Side-chain replacements in a minibinder against a histidine kinase

The target was a histidine kinase from Pelagibaculum spongiae, possibly a single domain of it.

Target sequence: MHMIGQSEMQHLDNEVLDELQDIMGKDFSLLISTFVSDSLHRFESMRDHWVAGDMVALSRDVHSLKGSSSNVGAVSLSEFCQQLEVQVKAGEMDSIEMILDMIGKERSTVCQLMEVFL

Starting binder: DDEEEDLFYSILSIIADRLLERAEEQGADDRIKAKARDARRWFENSPLDPDTFVAFFRLLRKILKELKRAQ

Predicted structure:
């Protein structure tokens, strides 16, 4: 179900998820649980690197989360990761905390929605 | 960072096996089956990290689309 406040953005691309479920069969839940765990650890790492001022590690982490989110159909999460990656690479520090908060909230929403597959 | 758990490696192996099984079950041509076997070999030799996971899913989806077009 789309959030009205995000216009036509969606949390999950069901076509991507249907394709993955088709190929994975009974192992689809393992894929989902791995994404849930990995995305949490990656997000925690991103926040730690931001606090430590390690922009290279932050950029690497957000690039990885962007890709994995895109591959499992977490489209809004992937777009927020893209926004963060752009700001980090541009050296624009003022917006990073806000975008990190957006990523954290969207990750939580995505993982809650994905519980139906566990 | 490259301390990704053995679970990621196990998932990569399962995905590769399922893709090859799908290709063989539908009688895909040798080129598509070779792509599936090469994908499996590649990530068996890759570091356990999220970048490998991302690259693999992109490859999987590409091969799956080829399989669907073939049958």
């Amino acid at each position: 179900m789309h959030m009205i406040g995000q216009s036509e953005m969606q949390h999950l691309d069901n076509e991507v998820l249907d394709e993955l479920q088709d190929i994975m069969g009974k192992d689809f839940s393992l894929l989902i649980s791995t994404f849930v765990s990995d995305s949490l650890h990656r997000f925690e790492s991103m926040r730690d690197h931001w606090v430590a001022g390690d922009m290279v590690a932050l950029s690497r982490d957000v690039h990885s989360l962007k890709g994995s989110s895109s591959n499992v159909g977490a489209v809004s999460l992937s777009e927020f990761c893209q926004q963060l990656e752009v700001q980090v690479k541009a050296g624009e520090m003022d917006s990073i905390e806000m975008i990190l908060d957006m990523i954290g909230k969207e990750r939580s929403t995505v993982c809650q929605l994905m519980e139906v597959f566990l | 960072d490259d301390e990704e758990e053995d679970l990621f490696y196990s998932i990569l192996s399962i995905i590769a096996d399922r893709l090859l099984e799908r290709a063989e079950e539908q009688g895909a041509d040798d080129r598509i089956k070779a792509k599936a076997r090469d994908a499996r070999r590649w990530f068996e030799n890759s570091p356990l990290d999220p970048d490998t996971f991302v690259a693999f899913f992109r490859l999987l989806r590409k091969i799956l689309k080829e399989l669907k077009r073939a049958q």

All structures and binding effects here were predicted from computer models of the interface, not measured.

The first step was P50→V in the binder's third helix, where proline rested against target S64. It was predicted to leave complex formation essentially unaffected, so the starting design remained the incumbent, the best design so far. Valine also reached target H63 and G67, but the wider contact brought no evident benefit.

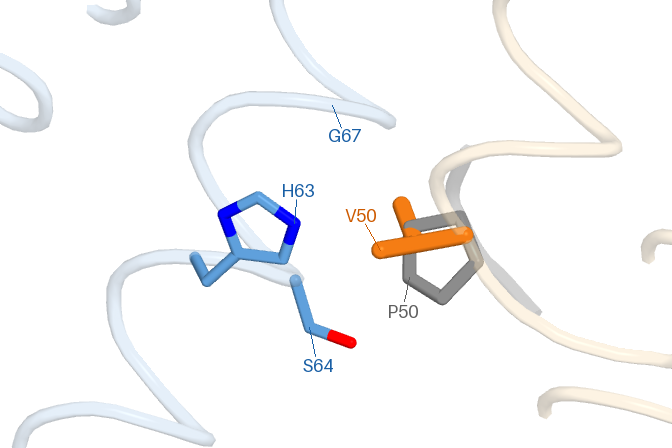
P50→V near target H63, S64 and G67, with the old binder laid onto the new pose, the old side chain gray, the new one orange and target residues blue. Throughout, dashed lines are the polar contacts of just the one model drawn; the text goes by what most predictions agree on, which may be fewer bonds.

R61→H, also in the third helix, replaced an arginine that formed a salt bridge with target E19. The model had the binder holding the target less well, and the incumbent stayed. No reliable pose emerged. Histidine is shorter and mostly uncharged, so it probably could not sustain the bridge.

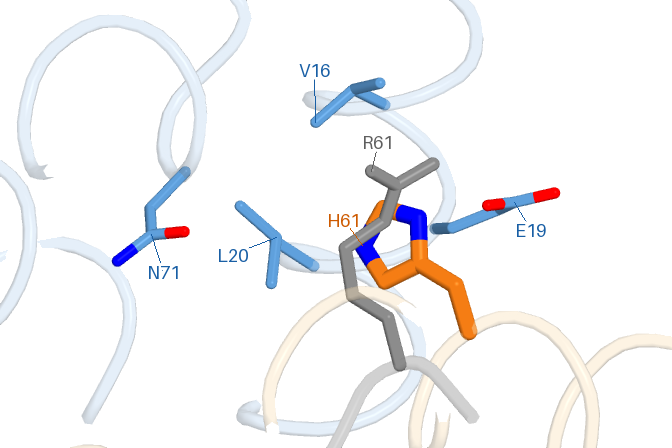
R61→H with target V16, E19, L20 and N71.

R22→A, in the first helix, removed an arginine that made a salt bridge with target D22 and a hydrogen bond to its backbone. Against the incumbent, it was predicted to lose on binding and was dropped. Its placement was uncertain too. Alanine's side chain can make neither interaction, which suggests that the arginine helped anchor this helix.

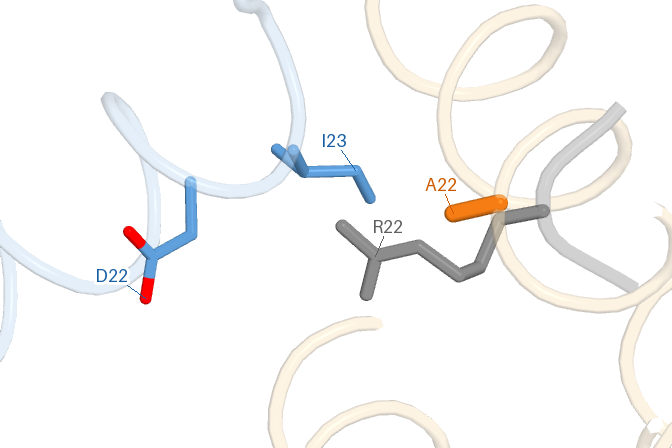
R22→A with target D22 and I23.

L7→Q changed a first-helix leucine that only grazed target T34. It was expected to make little difference to complex formation, and the incumbent stood. Glutamine grazed T34 too, so polarity seemed to matter little at this edge.

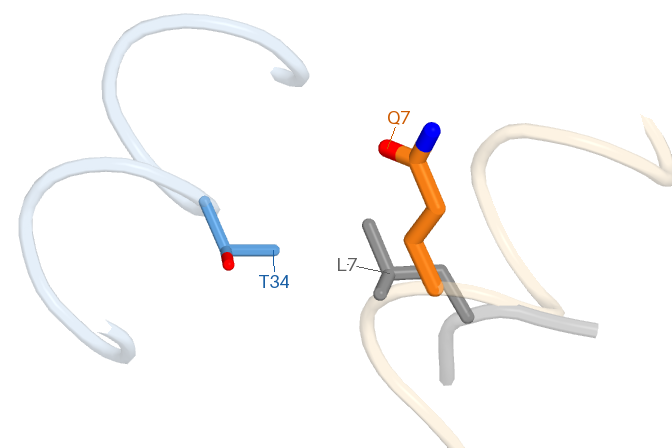
L7→Q beside target T34, with the old binder laid onto the new pose.

The next step was I15→M + R58→A. In the first helix, I15 lay against target M24, while R58 in the third had no lasting target contact. The pair was predicted to make the binder bind far better, and this design became the incumbent. M15 touched target L20, I23 and M24, A58 made no steady contact, and binder R61 gained contact with target L20. Flexible methionine may have fitted this hydrophobic patch better than branched isoleucine, but neither replacement was tested alone, so the credit cannot be assigned.

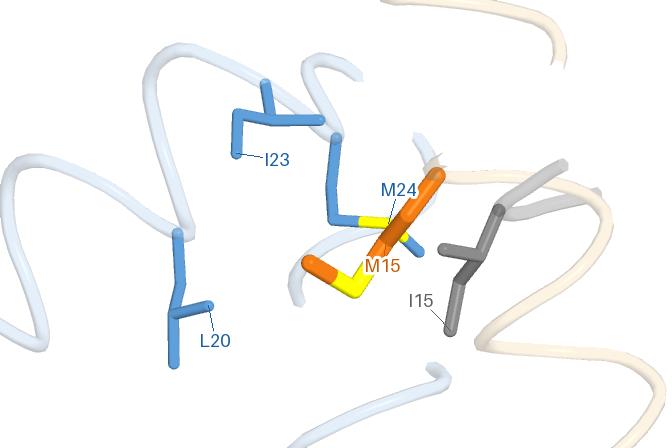
I15→M with target L20, I23 and M24.

F57→I replaced a third-helix ring that sat against target L20 and N71. It lost to the incumbent by a wide margin in predicted binding. Isoleucine kept only N71, while binder I14 lost contact with target M24 and binder R61 with target L20. The smaller side chain probably left a gap that loosened neighboring packing, so being hydrophobic was apparently not enough.

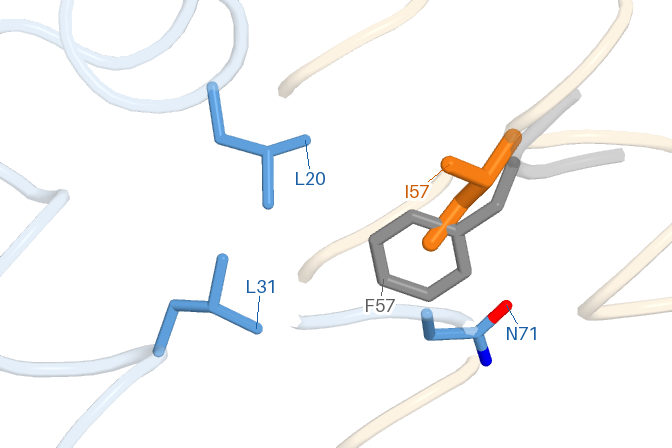
F57→I with target L20, L31 and N71.

F8→W changed a first-helix ring lying against target T34, F35 and D38. It was predicted to favor complex formation and joined the incumbent. Tryptophan kept those contacts, reached target S68 and formed a hydrogen bond with D38. Its larger ring carries an NH donor that phenylalanine lacks, which plausibly suited a hydrophobic surface bordered by an acid.

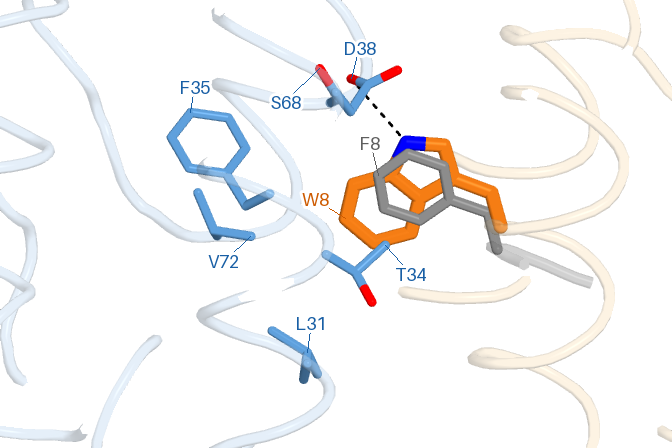
F8→W with target L31, T34, F35, D38, S68 and V72.

P50→G removed the proline ring, which in the incumbent touched target H63 and S64. The modelled binder bound much as before, and proline stayed. Glycine made no persistent contact; elsewhere, binder I11 gained target M24 and binder I14 lost target D27. The proline's contacts therefore seemed dispensable.

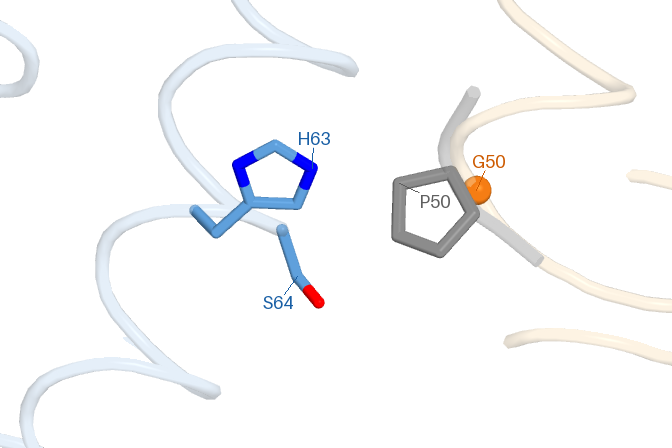
P50→G with target H63 and S64.

E5→L replaced a first-helix glutamate in marginal contact with target R42. It roughly tied with the incumbent on predicted binding and was not kept. Leucine was just as peripheral, suggesting that the glutamate's charge had contributed little.

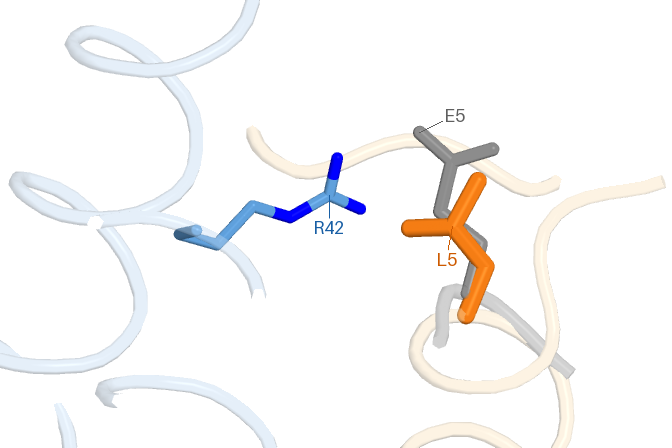
E5→L beside target R42.

F53→S + L64→M altered the third helix, where F53 brushed target N71 and L64 lay against target E19, D22 and I23. Together they left predicted complex formation about the same, and neither was carried forward. S53 formed a hydrogen bond with N71, while M64 kept D22 and I23 but lost E19. Binder W8 and F57 gained target L31, and binder M15 lost target I23. Binder R22 exchanged its salt bridge with target D22 for a hydrogen bond to the backbone of target I23. Gains and losses may have cancelled, though the separate effects remained unknown.

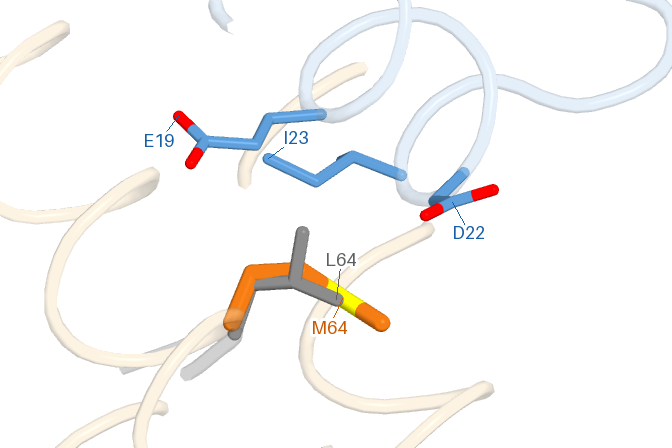
L64→M with target E19, D22 and I23.

L7→I returned to the binder leucine skimming target T34. The variant was expected to bind about as well as the incumbent, which stayed. Isoleucine also skimmed T34, and binder E4 gained a hydrogen bond to target H41. As with glutamine, the position seemed too peripheral to matter much.

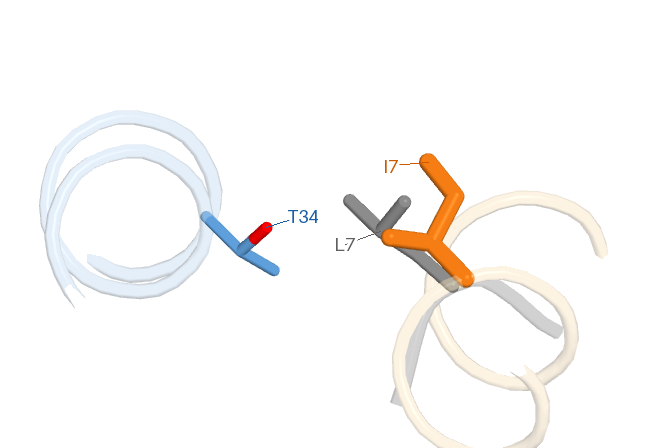
L7→I beside target T34.

E4→D shortened a first-helix acid that formed a salt bridge with target R42 while sitting near the like charge of target D38. The predicted result was a tie on binding, so glutamate remained. Aspartate kept the bridge and came into contact with D38. Both the attraction and the repulsion persisted, which may explain the tie.

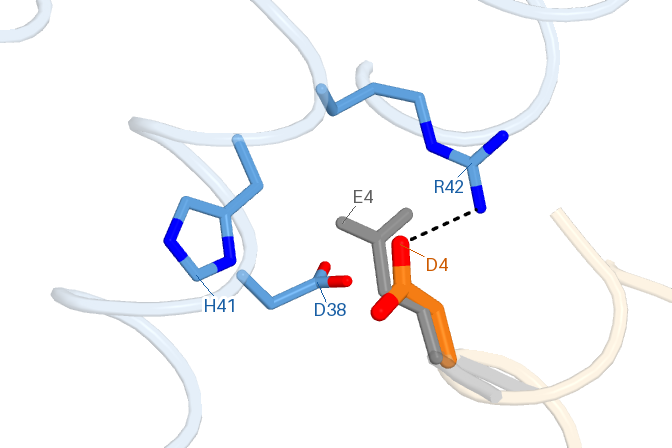
E4→D with target D38, H41 and R42.

L19→R replaced a first-helix leucine resting on target I23. It was predicted to disfavor complex formation strongly and was discarded. The model could not place this variant with confidence. A charged group beside the hydrophobic patch may have been costly to bury, or may have disturbed the binder's own packing.

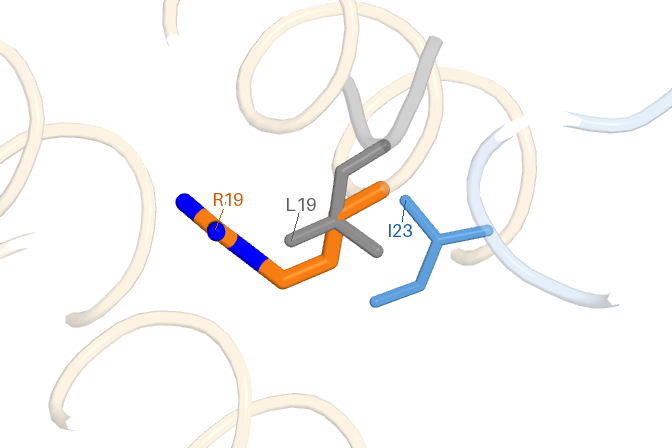
L19→R beside target I23.

P50→Q revisited the binder proline next to target H63 and S64. Predicted binding hardly changed, and the incumbent held. Glutamine touched target S64, G67 and S68, and binder E4 gained a hydrogen bond to target H41. With valine, glycine and glutamine all tolerated, this position appeared to demand neither a particular size nor polarity.

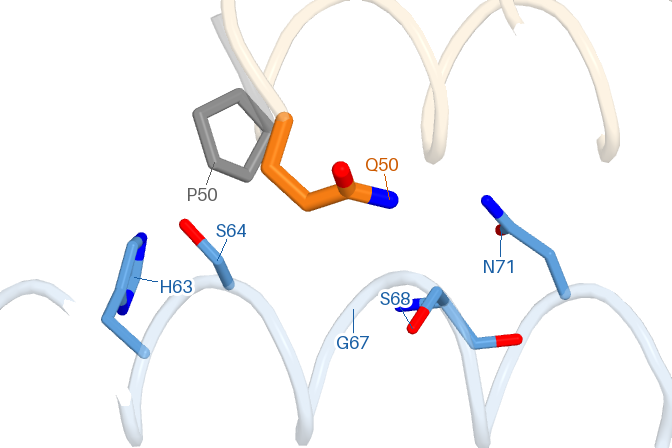
P50→Q with target H63, S64, G67, S68 and N71.

R18→K changed a first-helix arginine that touched target I23 and formed a salt bridge with target D27, close to the like charge of target K26. It beat the incumbent on predicted binding and was carried forward. Lysine kept the bridge, lay along target I23, M24 and D27, and donated a hydrogen bond to the M24 backbone, with no close approach to K26. Its slimmer tip probably fitted this spot better. Other contacts shifted too: binder E4 gained a hydrogen bond to target S37, binder I11 moved from target T34 to M24, and binder R22 gained target I23. Binder W8 lost target S68, and binder I14 lost target M24.

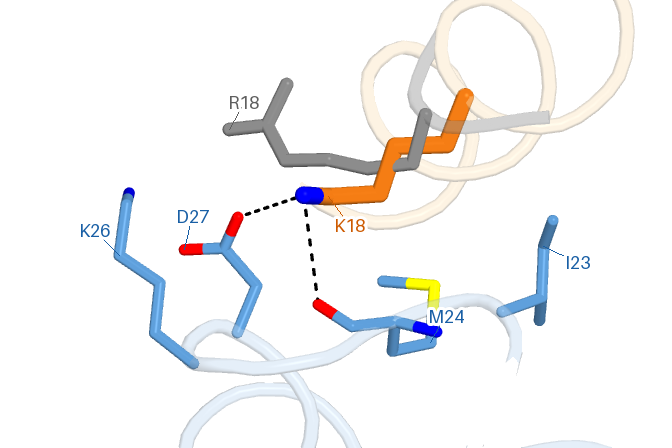
R18→K with target I23, M24, K26 and D27.

L59→A trimmed a third-helix leucine with no regular target contact. It was computed to leave complex formation largely unaffected, and leucine stayed. Alanine made no steady contact either, consistent with a position outside the interface.

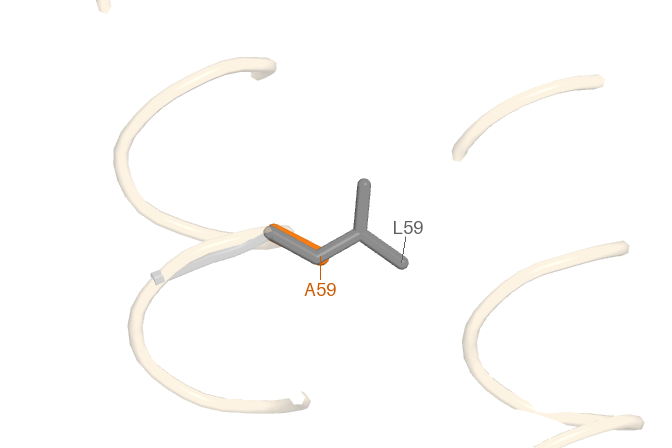
L59→A, with no target residue near enough to be drawn.

K68→R replaced a third-helix lysine that touched target E19 and formed a salt bridge with target D22. The binder was predicted to bind about equally well, so the incumbent remained. Arginine preserved both interactions, although binder L7 lost contact with target T34. Either positive side chain seemed to serve here.

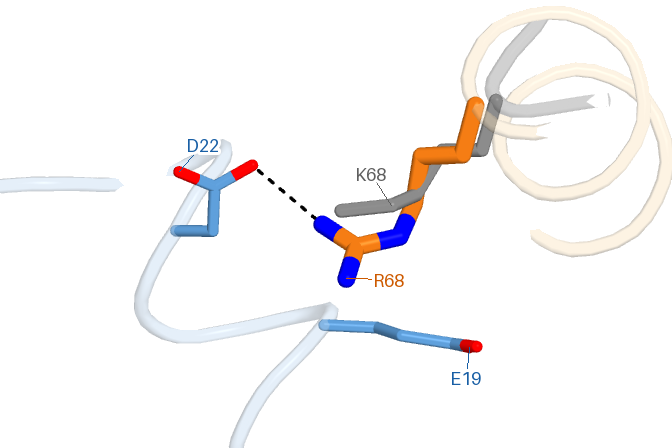
K68→R with target E19 and D22.

The best design overall carried F8→W + I15→M + R18→K + R58→A. It was predicted to bind far better than the starting design, and its interface was modelled with confidence.

Final binder: DDEEEDLWYSILSIMADKLLERAEEQGADDRIKAKARDARRWFENSPLDPDTFVAFFALLRKILKELKRAQ

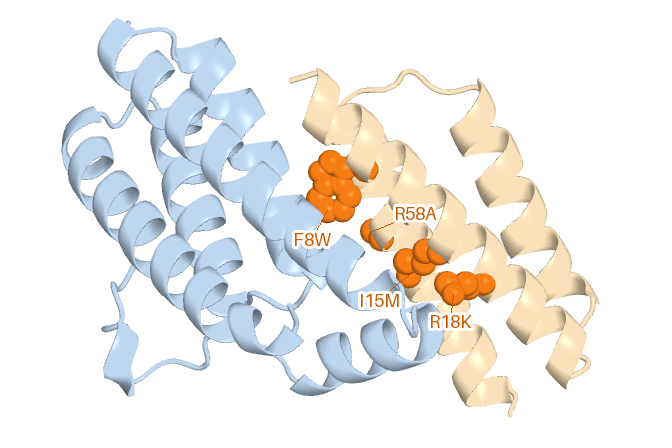
The final complex, with the target pale blue, the binder pale orange and the side chains that differ from the start as orange spheres.

The predictions favor a binder that covers the target's hydrophobic L20, I23, M24 and L31 with its first and third helices. That means phenylalanine at binder position 57, leucine at 19, and methionine at 15, though the last was tested only alongside alanine at 58. At binder position 8, they favor tryptophan, whose ring can lie on target T34 and F35 while donating a hydrogen bond to D38.

Around this core, they favor long, positive side chains on the binder: lysine at 18 for target D27 and the M24 backbone, arginine at 22 for target D22, and lysine or arginine at 68 for the same acid. Arginine was also preferred to histidine at binder position 61, although in the final model it met target V16, S70 and N71 instead of bridging to E19. Binder positions 4, 5, 7, 50 and 59 tolerated the replacements tried without gaining from them. The changes to avoid, by these predictions, are shrinking the binder's ring at 57, putting arginine at 19, and giving up the arginines at 22 and 61 for short side chains.